# Shaping an antibody against an Omp19 domain protein

The target is an alkaline proteinase inhibitor/outer membrane lipoprotein Omp19 domain-containing protein from Rhodobacterales.

Target sequence: MRALLLLLTLATPVRAQDAITADEFQAHVEGRTLTYGAPGQPPYGIEHYFPNRRVIWAFLGSDDCLEGTWHAKGPPESPAICFDYEDDLGPQCWRFFRDGDGLRAEFLGEGGGLTLYELKDEENGLVCGGVGV

Starting antibody Fv, numbered sequentially along each chain: VH: QITLKESGPTLVKPTQTLTLTCTFSGFSLNTKLVGLSWIRQPPGKALEWLASIGRNKPGVNNPSLKSRLTVTKDTSKNQVVLTMTNMDPVDTATYYCARERFRAKPPQYEFVWGQGTLVTVSS VL: DIQMTQSPSSLSTSVGDRVTITCRASQGNVFFLAWYQQKPGKAPKLLIYAVSNLQSGVASRFSGSGSGTDFTFTISSLQPEDVATYFCQQHFGYTWTFGQGTKLEIK

Predicted starting complex, target first:
């Protein structure tokens, strides 16, 4: 009598880093103004995160702020964080990772290959019609 | 259909001030993330960005030339004006105006170029 | 200030050949690199934006790749109408820098 052994091999991913969940992303960003860019480069842009998954984005040095919202798509353990801005270009989706005390964002759109990092100790602010952030 | 046309003098003398006008149609500078740039190309040489202007910005100048450049707009006439002081023979170039459009992350933008106007600086 | 250095400055090759042009940035992590085609007496035409994205209406034989400081523009099979000067362009915020160009000719 041979017992049927169901061999379930879990494929373990090659460990670099797992994406953060939507709850982890929200907990990190909500109520904060984060500066994004690349190490050793001037800041690329600034985003403020309001309650209810609302955002305002601006490029460095711009008075033109874009309002938007974010939502999560895909598997909860490795979600895409998708942004809808008032630029009429449809949703843009990113995967977020821990990067020290900050975040690293990888673009999931066509072409790919863009990475943005949360920059530390930046004193840039948003000025959008008197909205202090 | 977006169109842009550069107009102004084709010959200036050294030390004079150059004034170029870009007249455009098919878009508005009151649109977020839409801008207009001035770019020049000396004969047989690389393009050089001069200045940009947009909805809520008075203008951004190339740092290497910033004291010589002024960019202003007249939204009622769909015009942008470039003024460049103290012209020198090395400033001989084809001058273009171009509409730019930025996108909220990620980047996607495009220039729509005018035909350009050749400006010669000589005695 | 990010400066863009192109190589080669000129290139002469045959119809059907693969063409490769490179740009190197003076500083790392260029995000917004584009490739333009310019024919004599014409304004530049955008071919590739954001490193690798083909502009609408541009032939699929054109492609771009690269990251960090090193970027490559490729024509997979050169056509007679591809004779032009090609250059890279980057922007950061509202500032723009162009490569010096590569003149492409057919033998």
């Amino acid at each position: 009598m041979r017992a049927l052994l169901l061999l379930l091999t879990l494929a373990t991913p090659v460990r670099a880093q797992d994406a953060i969940t939507a709850d982890e992303f929200q907990a990190h960003v909500e109520g904060r103004t984060l500066t994004y860019g690349a190490p050793g480069q001037p800041p690329y842009g600034i985003e403020h995160y309001f309650p209810n998954r609302r955002v305002i984005w601006a490029f460095l040095g711009s008075d033109d702020c874009l309002e938007g919202t974010w939502h999560a798509k895909g598997p909860p353990e490795s979600p895409a964080i998708c942004f809808d801005y008032e630029d009429d270009l449809g949703p843009q989706c990113w995967r977020f990772f821990r990067d020290g005390d900050g975040l690293r964002a990888e673009f999931l759109g066509e072409g790919g290959g863009l990475t943005l990092y949360e920059l530390k100790d930046e004193e840039n602010g948003l000025v959008c019609g008197g909205v202090g952030v | 259909q977006i169109t842009l046309k550069e107009s102004g003098p084709t010959l200036v003398k050294p030390t004079q001030t150059l004034t170029l006008t870009c007249t455009f149609s098919g878009f508005s500078l009151n649109t977020k993330l839409v801008g207009l740039s001035w770019i020049r190309q000396p004969p047989g040489k690389a393009l050089e960005w001069l200045a940009s202007i947009g909805r809520n910005k008075p203008g951004v100048n190339n740092p290497s030339l910033k004291s010589r450049l002024t960019v202003t707009k007249d939204t009622s006439k769909n015009q942008v004006v470039l003024t460049m002081t103290n012209m020198d023979p090395v400033d001989t170039a084809t001058y273009y105006c171009a509409r730019e459009r930025f996108r909220a992350k990620p980047p996607q933008y495009e220039f729509v170029w005018g035909q350009g106007t050749l400006v010669t600086v000589s005695s | 200030d990010i400066q863009m250095t192109q190589s080669p400055s000129s290139l002469s090759t045959s119809v059907g050949d693969r063409v490769t042009i490179t740009c190197r940035a003076s500083q790392g992590n260029v995000f917004f690199l584009a490739w333009y085609q310019q024919k004599p007496g014409k304004a530049p035409k955008l071919l590739i934006y954001a490193v690798s994205n083909l502009q609408s209406g541009v032939a699929s034989r054109f492609s771009g790749s690269g990251s960090g400081t090193d970027f490559t523009f490729t024509i997979s099979s050169l056509q007679p109408e591809d004779v032009a000067t090609y250059f890279c362009q980057q922007h950061f915020g509202y500032t723009w820098t162009f490569g010096q160009g590569t003149k492409l000719e057919i033998k």

Every structure and binding outcome here is predicted, not measured.

## The VL loops, CDR-H1 and CDR-H3

Is VL Phe32→Tyr harmful or helpful to the complex? The starting design has no reliable docking position, so its residues have no known partners. The prediction is roughly neutral. The added hydroxyl leaves the docking unresolved, and the starting design remains the incumbent, the one each candidate is built on until another beats it.

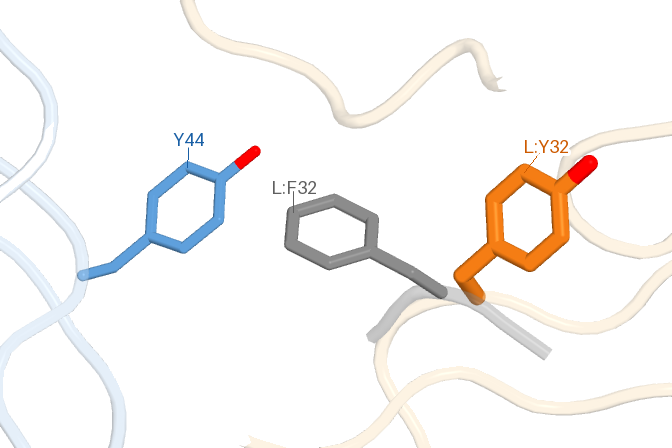
VL Phe32→Tyr beside target Tyr44, with the old side chain gray, the new one orange and the target's residues blue. Here and below, any dashes link polar atoms that lie close in one sampled model; the text goes by what most predictions agree on, which may be fewer bonds.

How does VH Lys105→Leu, in the still unplaced CDR-H3, affect binding? Negatively, the prediction says. Neither version docks reliably, so contacts cannot explain why the charged side chain is preferred.

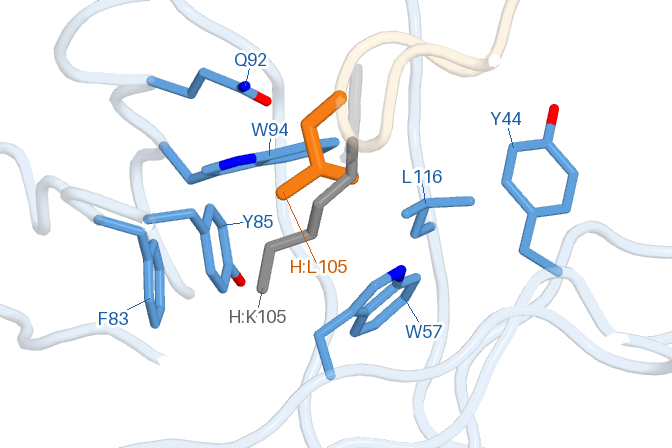
VH Lys105→Leu with target Tyr44, Trp57, Phe83, Tyr85 and Trp94.

Would VL Phe92→Val with VL Tyr94→Met, replacing two CDR-L3 aromatics with no assigned partners, mature affinity? No, predicted affinity stays flat. Neither new residue holds a steady contact with the target.

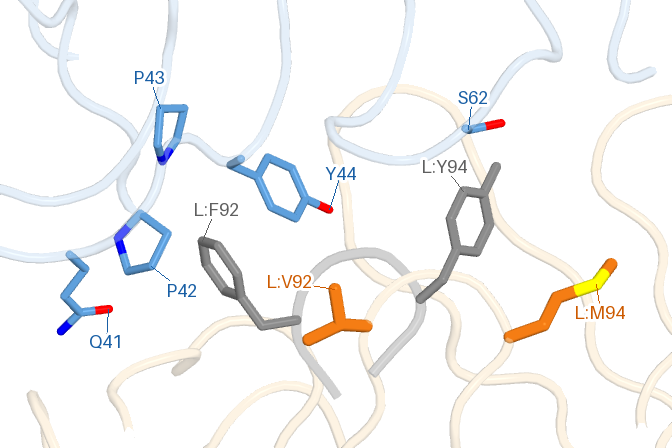
VL Phe92→Val and Tyr94→Met with target Gln41, Pro42, Tyr44 and Ser62.

Does VH Leu33→Ser, at an equally unplaced CDR-H1 position, harm or help? Neither, as modelled. The docking stays uncertain with the small polar side chain, and the starting design stands.

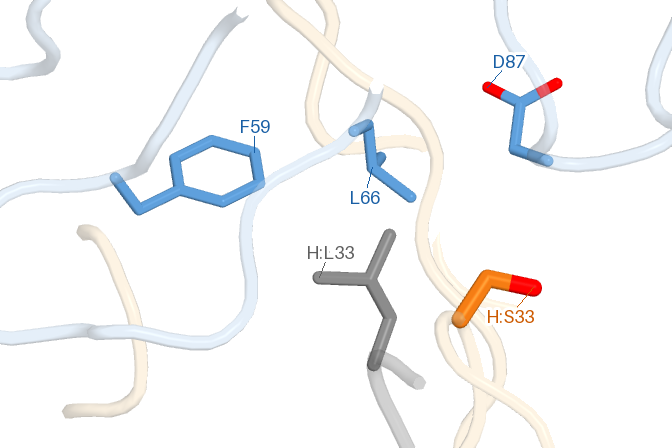
VH Leu33→Ser with target Phe59, Leu66 and Asp87.

What is the impact of VH Pro106→Asp with VL Gly28→Leu, two more positions without known contacts? It is predicted to be strongly positive, and this candidate becomes the incumbent. The antibody now docks in a defined way: VH Asp106 makes a backbone hydrogen bond to target Gln92 and rests against target Phe107, while VL Leu28 leans on target Gln41. Removing proline frees a backbone NH, and leucine adds surface that glycine lacks, so either substitution could be responsible.

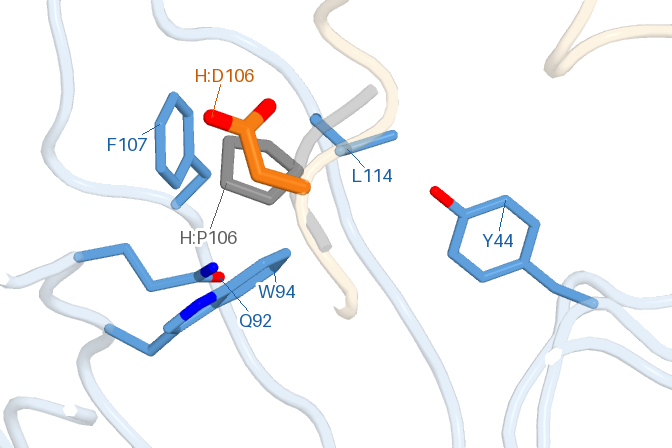
VH Pro106→Asp with target Gln92, Trp94 and Phe107.

## CDR-H2 and the lighter contacts

Would VH Lys57→Tyr with VH Phe102→Val be affinity-maturing, given that the old residues only graze target Gly61 and Phe59, respectively? No, predicted affinity erodes sharply. Val102 sits against Phe59, but Tyr57 finds no lasting partner. VH Lys32 also loses its packing against target Asp64, and VH Ala104 its backbone hydrogen bond to target Asp87, suggesting that the disturbance spreads through the loops.

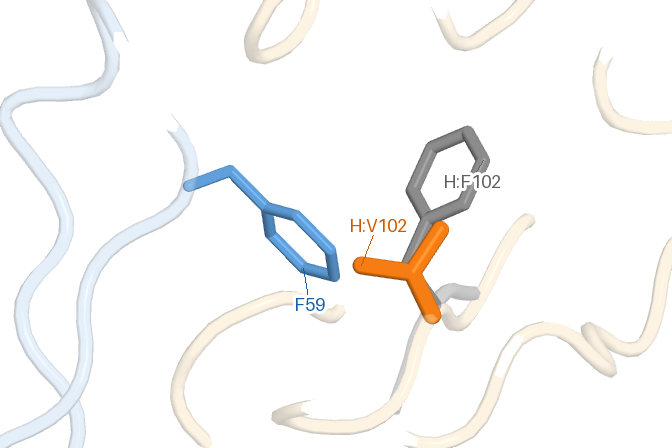
VH Phe102→Val with target Phe59.

VL Asn29 just brushes target Gln41, so is Asn29→Ser harmful or helpful? It is roughly neutral in the prediction, and the incumbent stays. Serine brushes the same residue, which may be why the swap matters little. New packing of VH Phe102 against target Phe59, and VL Phe92 against target Pro42, brings no clear benefit.

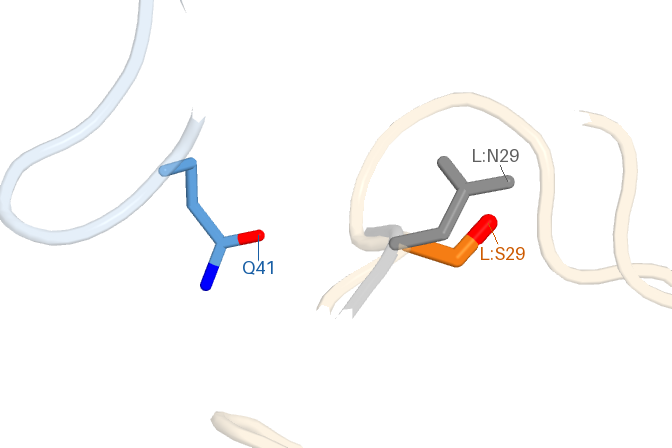
VL Asn29→Ser with target Gln41.

How would you describe the impact of VH Arg55→His, which replaces a salt-bridge partner of target Asp64? Negligible, according to the prediction, so arginine stays. Histidine hardly reaches Asp64. The bridge may be worth little, as is common when water competes for the charges.

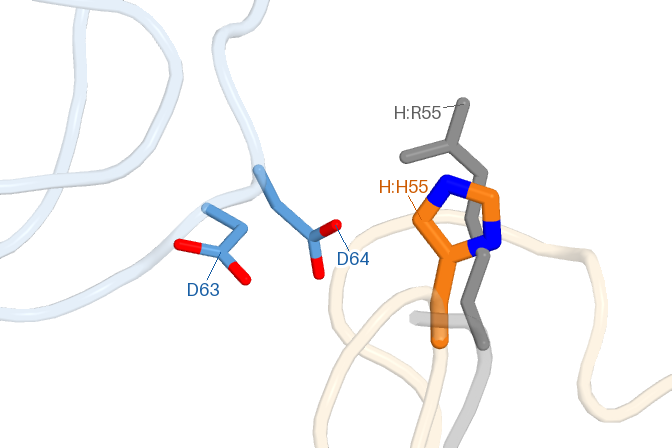
VH Arg55→His with target Asp63 and Asp64.

## Around target Leu89, Phe59 and Leu66

VH Arg103 lies against target Leu89 and hydrogen-bonds to the backbone of Leu89 and Gly90, while VL Leu28 contacts target Gln41. Would VH Arg103→Ser with the reversion VL Leu28→Gly mature affinity? No, predicted affinity falls steeply, and the defined docking disappears. Both replacements are probably too short to keep the old contacts, though their effects cannot be separated.

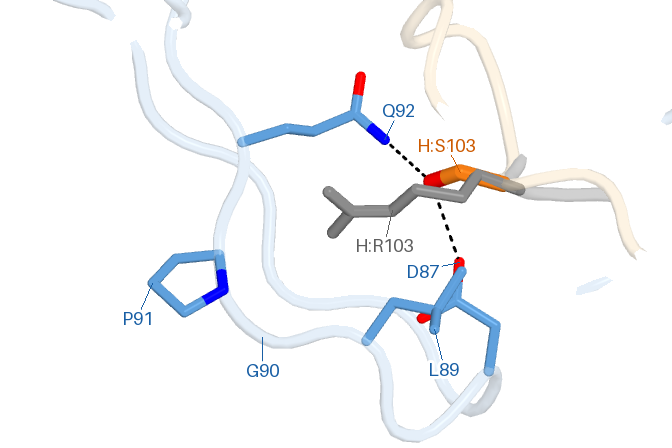
VH Arg103→Ser with target Asp87, Leu89 and Gly90.

VH Leu33 nestles against target Phe59 and Leu66, with a backbone hydrogen bond to Asp64, and VL Phe31 fits among target Gly37, Ala38, Tyr44, Leu114 and Leu116. Is VH Leu33→Lys with VL Phe31→Leu harmful or helpful? Very harmful, as modelled, with no reliable docking left. A charge on one greasy patch and a lost ring on another are both plausible causes.

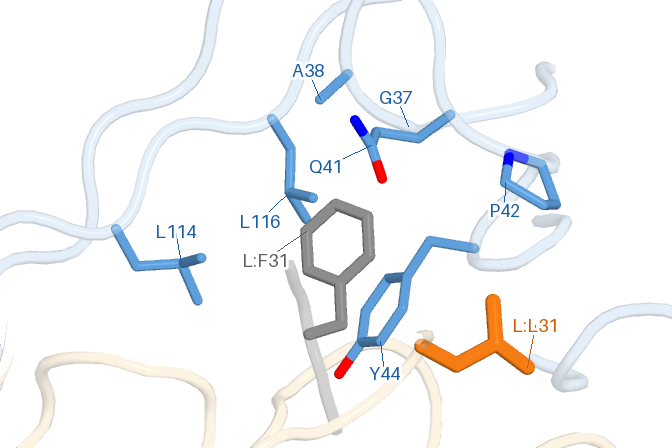
VL Phe31→Leu, laid onto the incumbent's pose, with target Gly37, Ala38, Tyr44, Leu114 and Leu116.

What does VH Leu33→Ile alone do at that same Phe59 and Leu66 patch? Its predicted impact is strongly negative. Isoleucine keeps only the Leu66 contact, and although VH Phe102 now presses on Phe59, VH Ala104 loses its bond to target Asp87. Branching next to the backbone may fit poorly here, even at equal size and similar hydrophobicity.

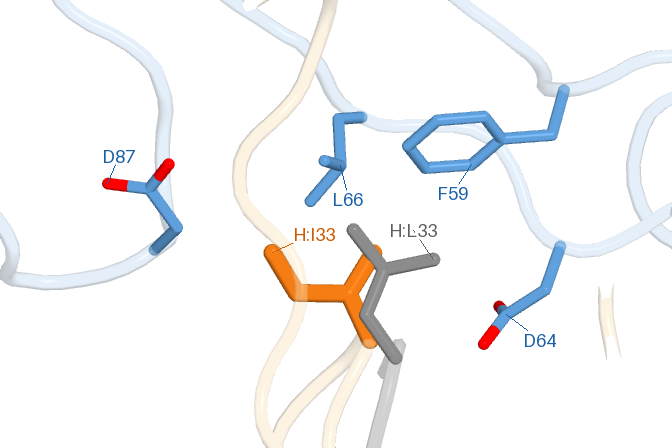
VH Leu33→Ile with target Phe59, Asp64, Leu66 and Asp87.

VH Arg101 rests on target Leu89, so would Arg101→Glu count as affinity-maturing? No, it badly erodes predicted affinity. Glutamate holds no steady contact, and VL Phe31 slips off target Gly37. The shorter, negative side chain may both miss Leu89 and be repelled by target Asp87.

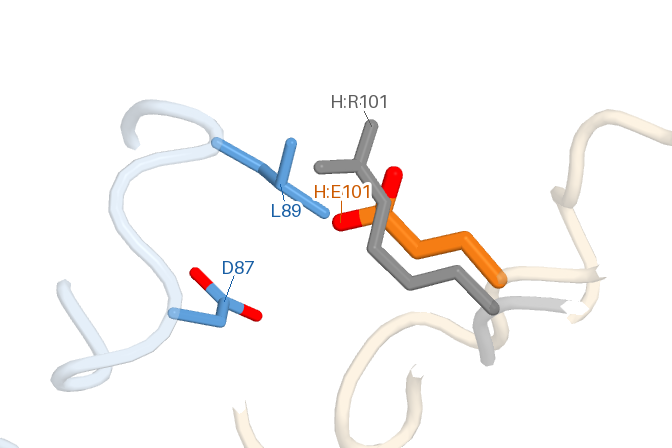
VH Arg101→Glu with target Asp87 and Leu89.

Is VH Leu33→Gly with VH Arg103→Tyr harmful or helpful, when the leucine covers target Phe59 and Leu66 and the arginine bonds to the backbone of target Leu89 and Gly90? Harmful, the prediction says. Gly33 only skims target Asp64, and Tyr103 lies against target Asp87 and Leu89 without the old hydrogen bonds. The antibody shifts: VH Arg101 trades Leu89 for a bond to Asp87's backbone, and VH Asp106 moves onto Leu89. These gains apparently fail to cover the losses.

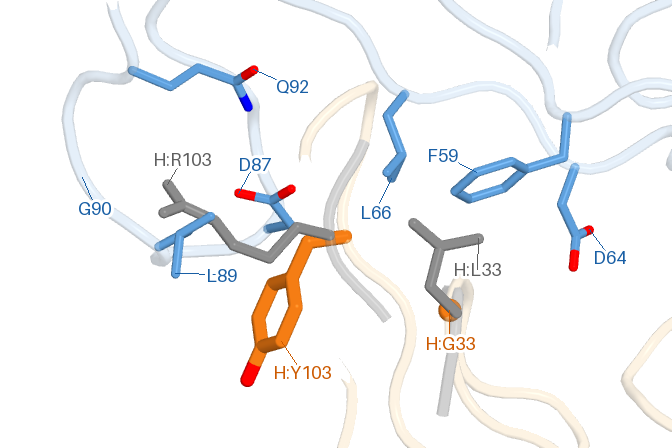
VH Leu33→Gly and Arg103→Tyr with target Phe59, Leu66, Asp87 and Leu89.

How does binding respond to VH Arg101→Trp, again where arginine meets target Leu89? Negatively, as modelled. Tryptophan keeps that contact, but VH Ala104 loses its bond to target Asp87. Retained packing may explain why it costs less than glutamate, while its bulk may distort the loop.

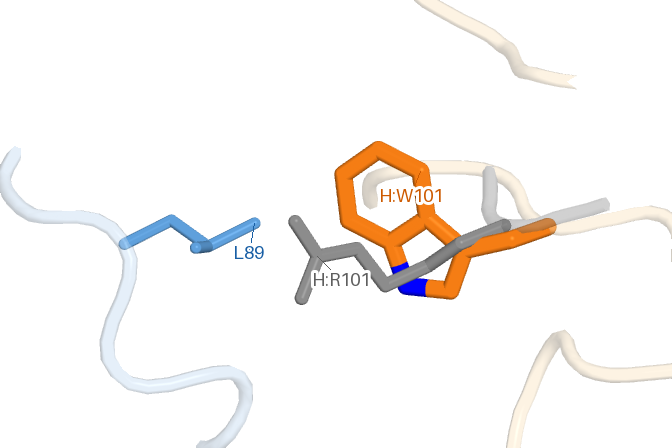
VH Arg101→Trp with target Leu89.

Would VH Leu33→Gly with VH Phe102→Arg mature affinity, where the leucine presses on target Phe59 and Leu66 and the phenylalanine grazes Phe59? No, predicted affinity drops. Gly33 keeps only the backbone bond to target Asp64, and Arg102 settles against Phe59. VH Lys57 gains a salt bridge to target Asp63, and VH Arg101 a bond to the backbone of target Asp87. However, VH Ala104 loses its hold on target Leu66 and Asp87, and VH Lys105 its packing against target Tyr85, which seems to matter more.

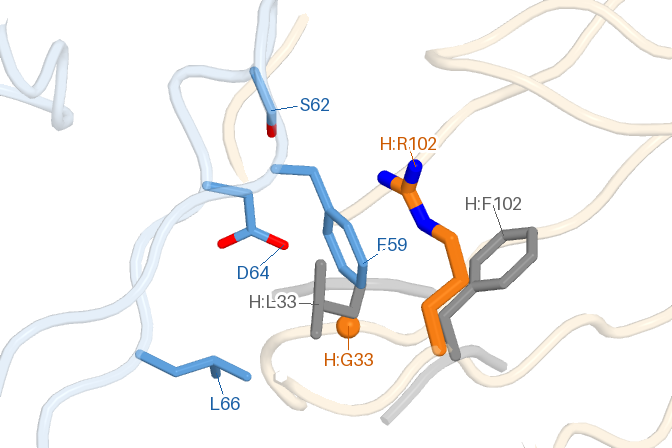
VH Leu33→Gly and Phe102→Arg with target Phe59, Asp64 and Leu66.

## CDR-H3 beside target Phe107

The incumbent's VH Asp106 makes a backbone hydrogen bond to target Gln92 and touches target Phe107. Is Asp106→Ile harmful or helpful? It is predicted to help, and this candidate takes over. Ile106 gives up the hydrogen bond but packs against both residues. VH Lys105 also gains contact with Gln92, and VL Ser52 bonds to the backbone of target Gly112. A hydrophobic side chain probably suits the aromatic neighbor better than a carboxylate does.

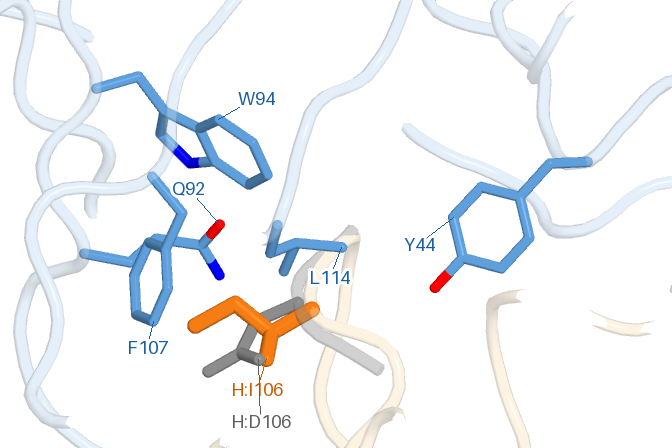
VH Asp106→Ile with target Gln92, Trp94 and Phe107.

## The whole interface

The best design carries VH Pro106→Ile and VL Gly28→Leu. It has a confidently modelled interface and is predicted to bind far better than the start.

Final sequence: VH: QITLKESGPTLVKPTQTLTLTCTFSGFSLNTKLVGLSWIRQPPGKALEWLASIGRNKPGVNNPSLKSRLTVTKDTSKNQVVLTMTNMDPVDTATYYCARERFRAKIPQYEFVWGQGTLVTVSS VL: DIQMTQSPSSLSTSVGDRVTITCRASQLNVFFLAWYQQKPGKAPKLLIYAVSNLQSGVASRFSGSGSGTDFTFTISSLQPEDVATYFCQQHFGYTWTFGQGTKLEIK

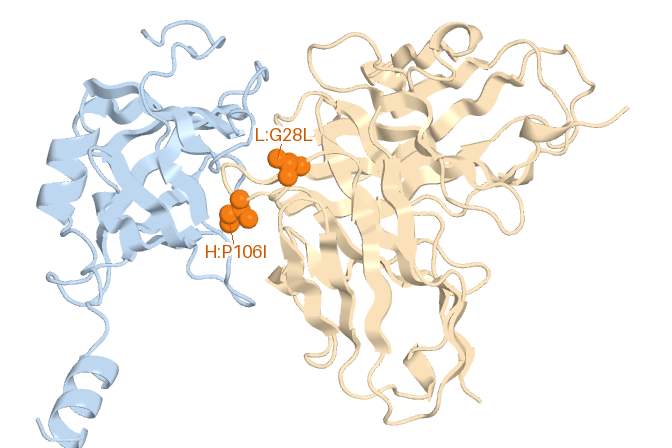
The final complex, with the target pale blue, the antibody pale orange and side chains that differ from the start as orange spheres.

The predictions favor an interface centered on CDR-H3. VH Lys105 reaches among target Trp57, Phe83, Tyr85 and Trp94 and forms a salt bridge with Glu47, which leucine could not supply. They also favor arginines at VH 101 and 103 beside target Leu89, and a hydrophobic residue at VH 106 against target Phe107.

Around that center, the favored design keeps leucine at VH 33 on target Phe59 and Leu66, an aromatic ring at VL 31 beside target Tyr44, and leucine at VL 28 on target Gln41. The evidence for VH 103, VL 28 and VL 31 comes only from paired substitutions. VL 29 and VH 55 appear more forgiving.

The predictions argue against isoleucine at VH 33, acidic or bulky aromatic residues at VH 101, and changes that break the backbone hydrogen bond between VH Ala104 and target Asp87, whose loss repeatedly accompanies weaker predicted binding.